# Fitting an antibody Fv to a bacterial DUF4258 protein

The surface covered on this bacterial DUF4258 domain-containing protein combined a helix bearing basic side chains and an exposed leucine, hydrophobic residues on neighbouring strands, and a cluster of aspartates.

Target sequence: MHELNPEAAATFIRDILTDRHRGSISFTKHARKQMALRGYTTQDVIHILGSGMVMDKDLKPNGQLHCRVEGRDLDGDMGIVVTAILDESRLLVITVLGGT

Starting antibody Fv: VH: QVQLQESGPGLVKPSETLSLTCSISGVSVSIGDNSWIRQSPGKGLEWIGYIPYGVGPFYNPSLKSRLTISVDTSKNQFSLKITSVTAADTAVYYCASMLLNGDEISDYWGQGTPVTVSS VL: EIVLTQSPATLSVSPGGRASLSCRASQSDSRAISWYQQKPGQAPRLVIYGTSNRITDISPRFSGSRSGTDFNLTISRMQSGDFAVYFCQQLGAYTSTFGQGTKLEIK

Here is the predicted structure of the unmutated complex.
Amino acid sequence: MHELNPEAAATFIRDILTDRHRGSISFTKHARKQMALRGYTTQDVIHILGSGMVMDKDLKPNGQLHCRVEGRDLDGDMGIVVTAILDESRLLVITVLGGT
Amino acid sequence: QVQLQESGPGLVKPSETLSLTCSISGVSVSIGDNSWIRQSPGKGLEWIGYIPYGVGPFYNPSLKSRLTISVDTSKNQFSLKITSVTAADTAVYYCASMLLNGDEISDYWGQGTPVTVSS
Amino acid sequence: EIVLTQSPATLSVSPGGRASLSCRASQSDSRAISWYQQKPGQAPRLVIYGTSNRITDISPRFSGSRSGTDFNLTISRMQSGDFAVYFCQQLGAYTSTFGQGTKLEIK
Repeated sequence: MHELNPEAAATFIRDILTDRHRGSISFTKHARKQMALRGYTTQDVIHILGSGMVMDKDLKPNGQLHCRVEGRDLDGDMGIVVTAILDESRLLVITVLGGT
Repeated sequence: QVQLQESGPGLVKPSETLSLTCSISGVSVSIGDNSWIRQSPGKGLEWIGYIPYGVGPFYNPSLKSRLTISVDTSKNQFSLKITSVTAADTAVYYCASMLLNGDEISDYWGQGTPVTVSS
Repeated sequence: EIVLTQSPATLSVSPGGRASLSCRASQSDSRAISWYQQKPGQAPRLVIYGTSNRITDISPRFSGSRSGTDFNLTISRMQSGDFAVYFCQQLGAYTSTFGQGTKLEIK
């Protein structure tokens, strides 16, 4: 899984978000701080992840694939979410970066 | 009690490197969103950059080519280097850390350290 | 790049009065801002984040609001400790920007 192309990574993320039996999403403390500062709700982040494009990916030394997903929030404004794909059913949001 | 303290030379010659360190006590450097901010005499605040552990660094684009921000977890410190300084880099430099405890955001700032760029 | 323009540059208010400080973002995709207070000889401190959330122990006399790209900080029943310089801050995708400040002084 650590060699996904951007389109495959985006599909993988969407599959996790729509998996009603096993899919889960969690947030680091850093991500929650950035969400509070930037005014993003959990629903905004899920919308960006579910409708956005993977603009960059980075395989970390611990084997996690980190993806930068660019998409629109629920207000239609551009935003960037950095998420790790922990496995086939789990996402961990690392940070939220606002639009420009 | 979380406390931050800037340290480093108060006088730097033009074209040399400004180097500052922020020492953190009361919390690990690895859990805060750690920033450098400067303030010129009589001017507003200028964000320099920040380094949330494991994610950044992120830099002000107007300064980016001259900046390095790094973390030393063994000393519980984070640092700033600005290369090729000019008089425009004369300012009070602050380090700051933003924490989340439960649902509460807290910010902590150092006292600030004046740096003058002068021959 | 987001430019934050604060107005007025200086605001004079009598003790017990009401202050309204404006911060205008240059781009419509701004989501939220923070407000910082700085007294002479002190570091800034965060008072409002996410446009309207007060930091713990900040008086409910402080309130933040937004209308489009215009953000406001309102301070009611002004006390001596409220006279300071106030900065707004916005987070861009990879950067942050402060406004130029509003000095709130005794009328």

All structures and outcomes here came from prediction, and none was measured. H: and L: mark the binder's heavy and light chains, while unprefixed residues belong to the target. Numbering runs sequentially along each chain.

In the starting model, H:Asp33 engaged His30, Lys33 and Gln34, and both chains gathered around Leu37. L:Arg31 paired with Asp44, Asp73 and Asp75, while L:Tyr94 rested against Ile80 and Leu97.

## Round 1

H:p.Met98Ala + L:p.Asp29Asn had a positive predicted effect, and the variant became the working design. H:Met98 had touched Leu37 and hydrogen-bonded to Lys33 through its backbone, whereas alanine only grazed Lys33. L:Asp29 had lain against Asp77, but asparagine bonded to the Thr100 backbone, and L:Arg66 gained a salt bridge to Asp77. Relieving repulsion between acids may have helped, though neither swap was tested alone.

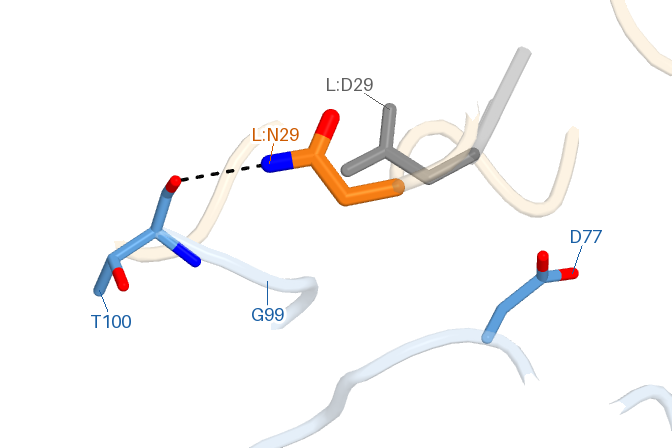
L:p.Asp29Asn is shown with Asp77, Gly99 and Thr100, with the old side chain gray, the new one orange and target residues blue. Throughout, dashed lines are the polar contacts of just the one model drawn; the discussion ignores those that don't recur across predictions.

## Round 2

For H:p.Tyr50Trp + L:p.Asn29Ile, the predicted effect was positive, and both swaps were kept. Tryptophan, like the tyrosine before it, only brushed Gln34, and isoleucine gave up the Thr100 bond. Nearby, L:Ser28 and L:Ser30 gained hydrogen bonds to Asp77 and Asp73, although L:Arg31 lost its bridge to Asp73. The swapped residues' own contacts did not explain the gain.

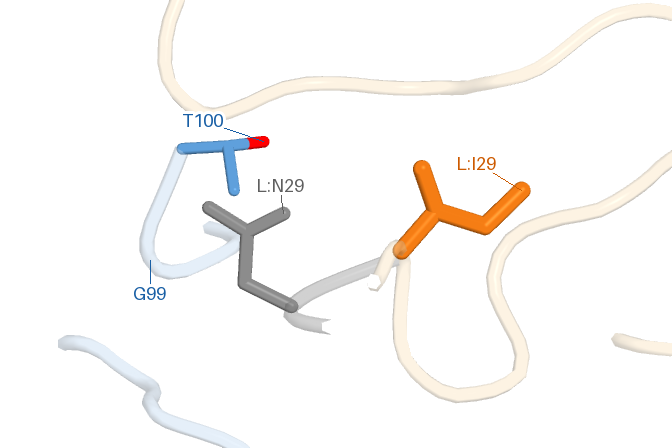
L:p.Asn29Ile is shown beside Gly99 and Thr100.

## Round 3

L:p.Ser30Asn + L:p.Thr51Ala gave a negative predicted effect, so the working design stood. Asparagine kept serine's hydrogen bond to Asp73 and added a backbone bond to Asp77. Neither L:Thr51 nor its replacement made steady contact. A backbone bond between L:Ala93 and Thr100 disappeared, but the contacts offered no clear cause.

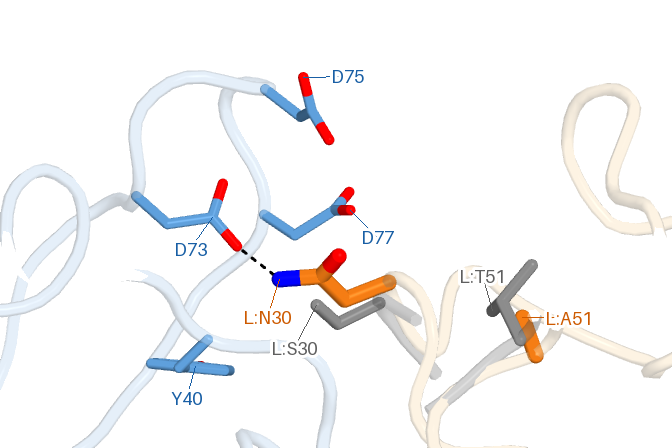
L:p.Ser30Asn + L:p.Thr51Ala are shown with Tyr40, Asp73, Asp75 and Asp77.

## Round 4

The predicted effect of H:p.Gly32Leu + H:p.Ser106Lys + L:p.Ile29Asn was positive, and all were carried forward. Where isoleucine had made no lasting contact, L:Asn29 hydrogen-bonded to Asp77 and touched Thr100, plausibly suiting this polar spot. Neither new heavy-chain residue held the target steadily. The pose shifted, with H:Asp33 trading its Lys33 salt bridge for a hydrogen bond to His30, so the benefit may have been partly indirect.

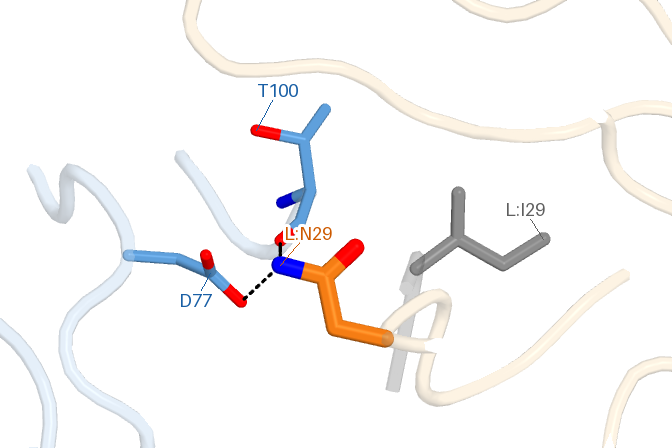
L:p.Ile29Asn is shown with Asp77 and Thr100, the old binder overlaid on the new pose.

## Round 5

H:p.Glu104Tyr + L:p.Tyr94Leu was discarded for a strongly negative predicted effect. In CDR-L3, L:Tyr94 had hydrogen-bonded to Arg68 and Glu70 while lying against Ile80 and Leu97. Leucine, lacking both ring and hydroxyl, retained only Ile80. H:Glu104 and its replacement both merely skimmed Lys33, making the light-chain swap the likelier cause.

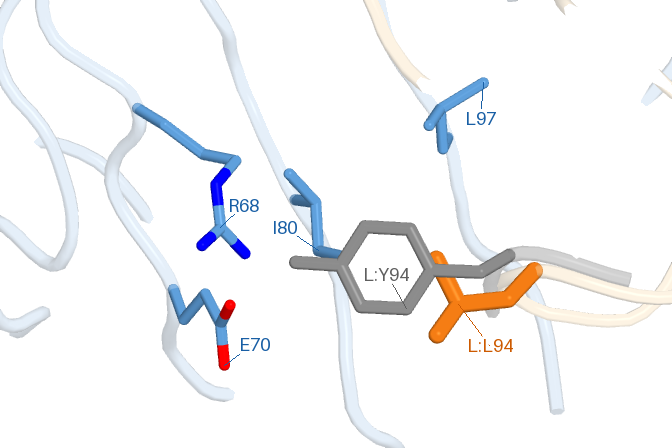
L:p.Tyr94Leu is shown among Arg68, Glu70, Ile80 and Leu97.

## Round 6

With H:p.Leu100Ile + L:p.Leu91Val, the predicted effect was sharply negative, and neither swap stayed. H:Leu100 had fitted against His30, Lys33, Gln34 and Leu37, and L:Leu91 against Leu37 and Arg38. The variant could not be placed reliably. Both replacements branch next to the backbone, which may have spoiled the fit to the helix despite preserving hydrophobicity.

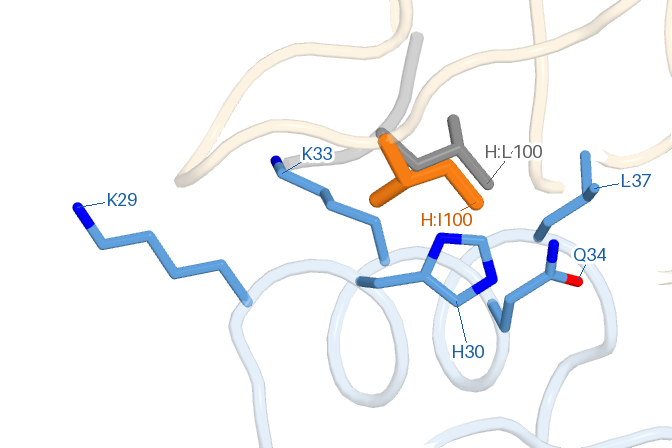
H:p.Leu100Ile is shown with Lys29, His30, Lys33, Gln34 and Leu37.

## Round 7

H:p.Tyr53Trp + L:p.Tyr49Arg had a large negative predicted effect and was dropped. H:Tyr53 in CDR-H2 had contacted His30 and Ile94, while the framework residue L:Tyr49 had covered Leu37. No dependable pose emerged. A bulkier ring, or a positive charge beside leucine on a basic helix, could have been responsible.

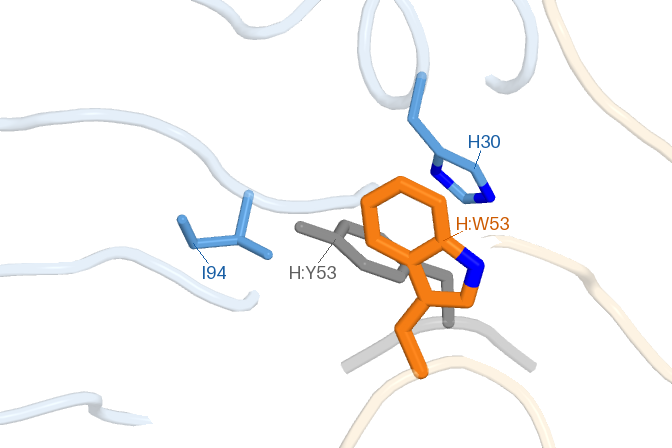
H:p.Tyr53Trp is shown with His30 and Ile94, the variant overlaid on the earlier design's pose.

## Round 8

For H:p.Leu100Glu + H:p.Asn101Asp, the prediction was strongly negative, leaving the working design unchanged. H:Leu100 had nestled against the helix, while H:Asn101 had scarcely reached Lys29 and His30. Acids might seem suited to the nearby lysines, but the variant's placement was uncertain. Charging a nonpolar contact probably cost more than any attraction repaid.

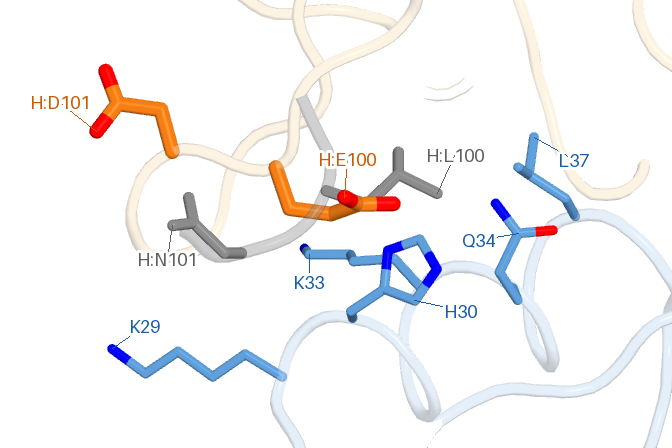
H:p.Leu100Glu + H:p.Asn101Asp are shown with Lys29, His30, Lys33, Gln34 and Leu37.

## Round 9

H:p.Ile105Met + L:p.Tyr49Asn was set aside, its predicted effect heavily negative. Both original residues had pressed against Leu37, with H:Ile105 also meeting Lys33. Flexible methionine and small, polar asparagine may have covered that leucine poorly, though there was no trustworthy pose to confirm it.

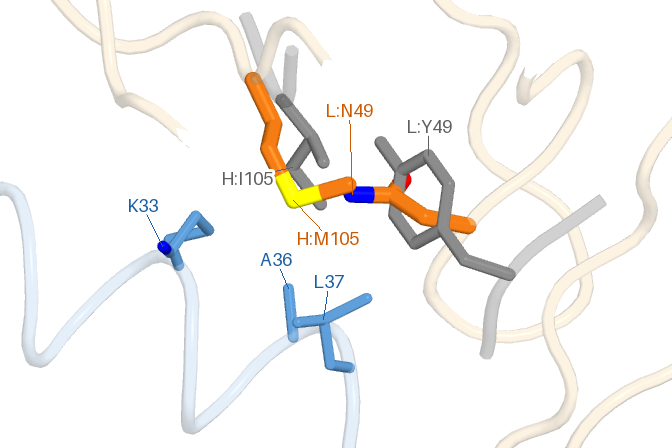
H:p.Ile105Met + L:p.Tyr49Asn are shown around Lys33, Ala36 and Leu37.

## Round 10

H:p.Asp33Trp + H:p.Gly102His + H:p.Asp103Ser produced a strongly negative predicted effect and was not kept. H:Asp33 had hydrogen-bonded to His30 and Gln34, the H:Gly102 backbone to Lys33, and H:Asp103 had paired with Lys29. The variant found no convincing orientation. Removing acids and adding bulk beside the basic helix were both plausible causes.

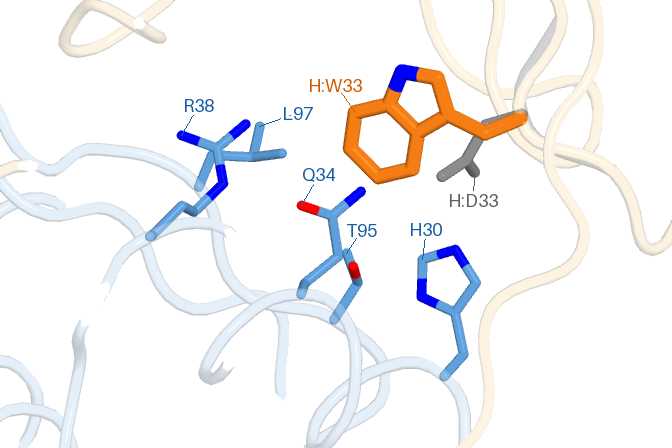
H:p.Asp33Trp is shown with His30, Gln34, Arg38, Thr95 and Leu97, the variant overlaid on the earlier design's pose.

## Round 11

The predicted effect of L:p.Arg31Leu + L:p.Tyr49Ile was steeply negative, and the working design remained. L:Arg31 had formed salt bridges with Asp44, Asp73 and Asp75 and bonded to the Gly39 backbone, whereas leucine only grazed Gly99. Since L:Ile49 still met Leu37, leaving the acidic cluster without its partner was the likelier problem.

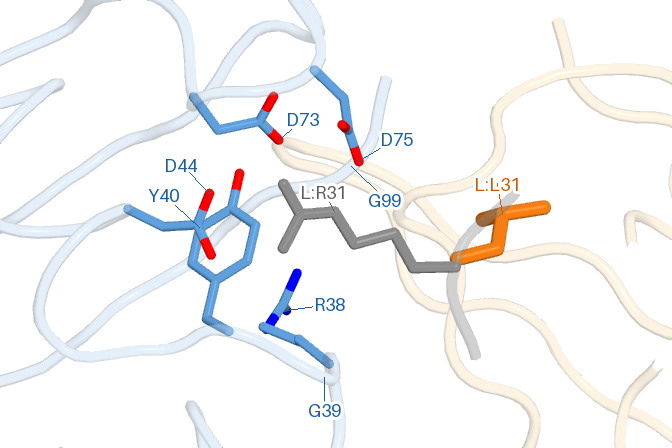
L:p.Arg31Leu is shown with Gly39, Tyr40, Asp44, Asp73, Asp75 and Gly99.

## Round 12

H:p.Leu100Ala + H:p.Asp103Ser brought a large negative predicted effect and went no further. Of leucine's broad footprint on the helix, alanine kept only Lys33, and serine lost the Lys29 salt bridge. H:Ile105 also left Leu37. Lost packing and lost charge pairing probably outweighed the contacts gained elsewhere.

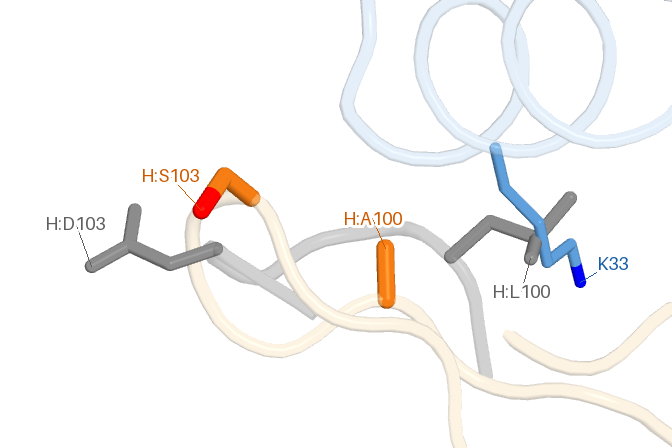
H:p.Leu100Ala + H:p.Asp103Ser are shown with Lys33, the old binder overlaid on the new pose.

## Round 13

With H:p.Tyr53Phe + H:p.Gly102Lys + L:p.Ala32Asp, the predicted effect was strongly negative, and none was retained. H:Tyr53 had met His30 and Ile94, H:Gly102 had bonded to Lys33, and L:Ala32 had sat against Arg38. Lysine may have been repelled by the helix, or aspartate may have lacked room, but without a reliable pose the cause stayed open.

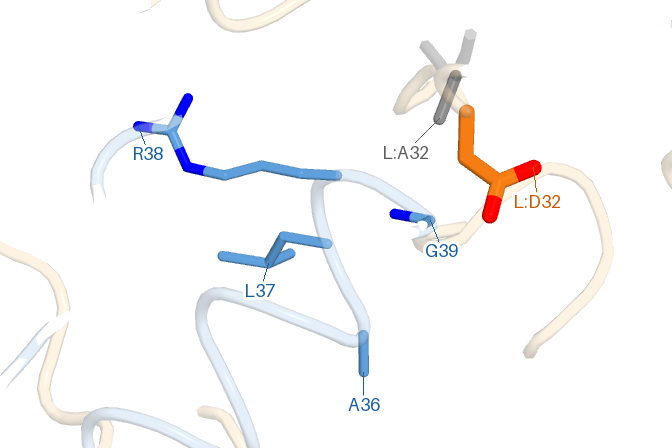
L:p.Ala32Asp is shown beside Ala36, Leu37, Arg38 and Gly39.

## Round 14

H:p.Trp50Tyr + H:p.Gly102Ser had a positive predicted effect and entered the working design. Tryptophan had leaned on Leu97, whereas the restored tyrosine hydrogen-bonded to Arg38, and H:Pro52 and H:Val55 took up contact with Leu97. H:Ser102 lost glycine's backbone bond to Lys33. Better seating of CDR-H2 may have helped, but the opposite swap had accompanied a gain in round 2, so tyrosine could not be credited alone.

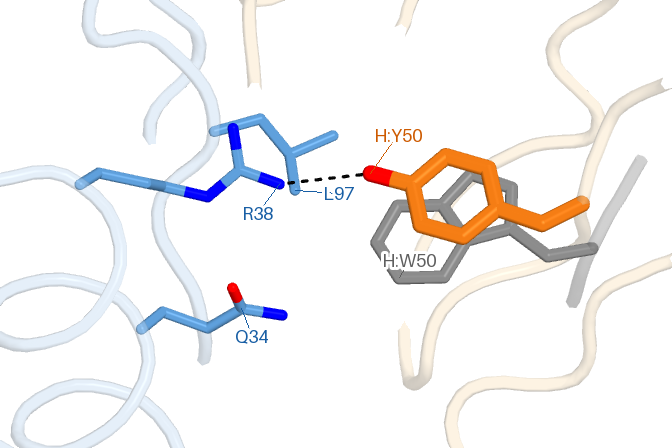
H:p.Trp50Tyr is shown with Gln34, Arg38 and Leu97.

## Round 15

For L:p.Leu91Ile + L:p.Gly92Tyr + L:p.Ala93Leu, the predicted effect was sharply negative, and the set was dropped. L:Ile91 still touched Arg38. L:Tyr92 exchanged glycine's backbone bond to Arg38 for bonds to Asp77 and Thr100. L:Leu93 met Arg38, Gly99 and Thr100, abandoning alanine's place against Met78, Gly79 and Ile80. CDR-H2 also lost contacts, suggesting that the new bonds did not repay poorer packing on the strands.

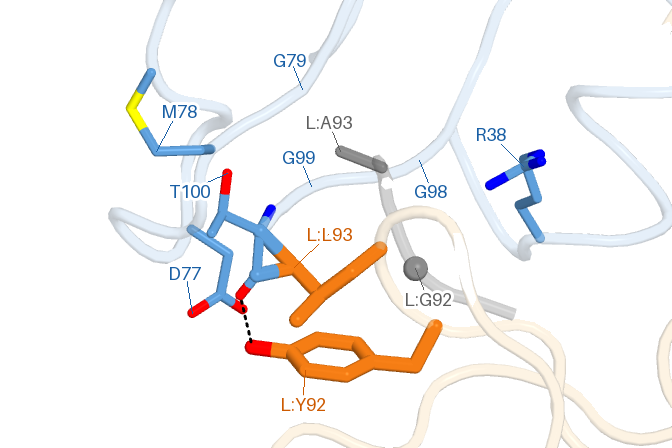
L:p.Ala93Leu + L:p.Gly92Tyr are shown with Arg38, Asp77, Met78, Gly79, Gly99 and Thr100.

## Round 16

H:p.Asp33Tyr + L:p.Tyr94Trp gave a strongly negative predicted effect and was rejected. H:Asp33 had hydrogen-bonded to Gln34, and L:Tyr94 to Glu70 while resting on Met78 and Ile80. The modelled complex was too uncertain to read, but larger rings may have crowded these sites and disrupted their hydrogen bonds.

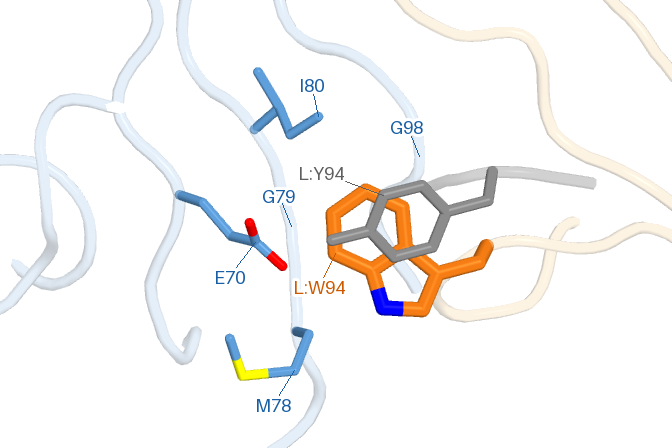
L:p.Tyr94Trp is shown with Glu70, Met78, Gly79, Ile80 and Gly98.

## The resulting design

The working design from round 14 was the best overall, predicted to be far better than the start. It carried H:p.Gly32Leu + H:p.Met98Ala + H:p.Gly102Ser + H:p.Ser106Lys + L:p.Asp29Asn, and its interface was modelled with confidence.

Final sequence: VH: QVQLQESGPGLVKPSETLSLTCSISGVSVSILDNSWIRQSPGKGLEWIGYIPYGVGPFYNPSLKSRLTISVDTSKNQFSLKITSVTAADTAVYYCASALLNSDEIKDYWGQGTPVTVSS VL: EIVLTQSPATLSVSPGGRASLSCRASQSNSRAISWYQQKPGQAPRLVIYGTSNRITDISPRFSGSRSGTDFNLTISRMQSGDFAVYFCQQLGAYTSTFGQGTKLEIK

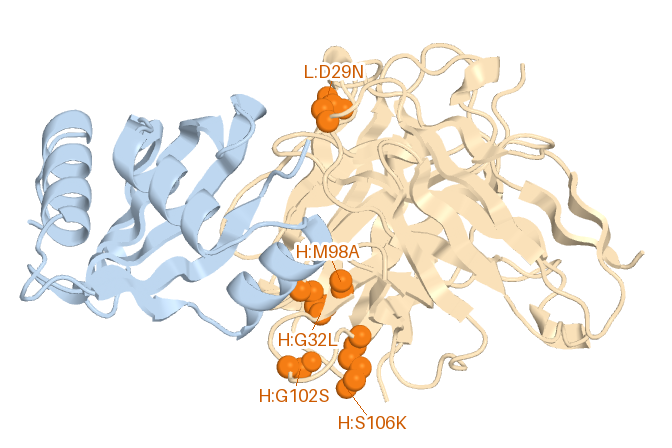
The whole final complex is shown with the target pale blue, the binder pale orange and side chains that differ from the start as orange spheres.

## What this target wants from a binder

Because swaps always came in groups, preferences at single positions remained inferences. On the helix, the predictions favored leucine at H:Leu100, nonpolar cover for Leu37 from H:Ile105 and L:Tyr49, and acids at H:Asp33 and H:Asp103, facing Gln34 and Lys29. Around Arg38, they favored keeping L:Leu91 and the small L:Ala32 and L:Gly92, with either tyrosine or tryptophan tolerated at H:50.

At the aspartate cluster, they favored the positive charge of L:Arg31, with a neutral residue at L:29 near Asp77. On the strands, they favored a small L:Ala93, the ring and hydroxyl of L:Tyr94, and hydrophobic packing from H:Pro52, H:Tyr53, H:Val55 and H:Phe58.

The changes to avoid, by these predictions, were removing the charged partners of Lys29 and the aspartate cluster, reshaping or charging H:Leu100, and placing large rings at H:Asp33 or L:Gly92. The gains came with swaps around these central contacts that left the residues themselves in place.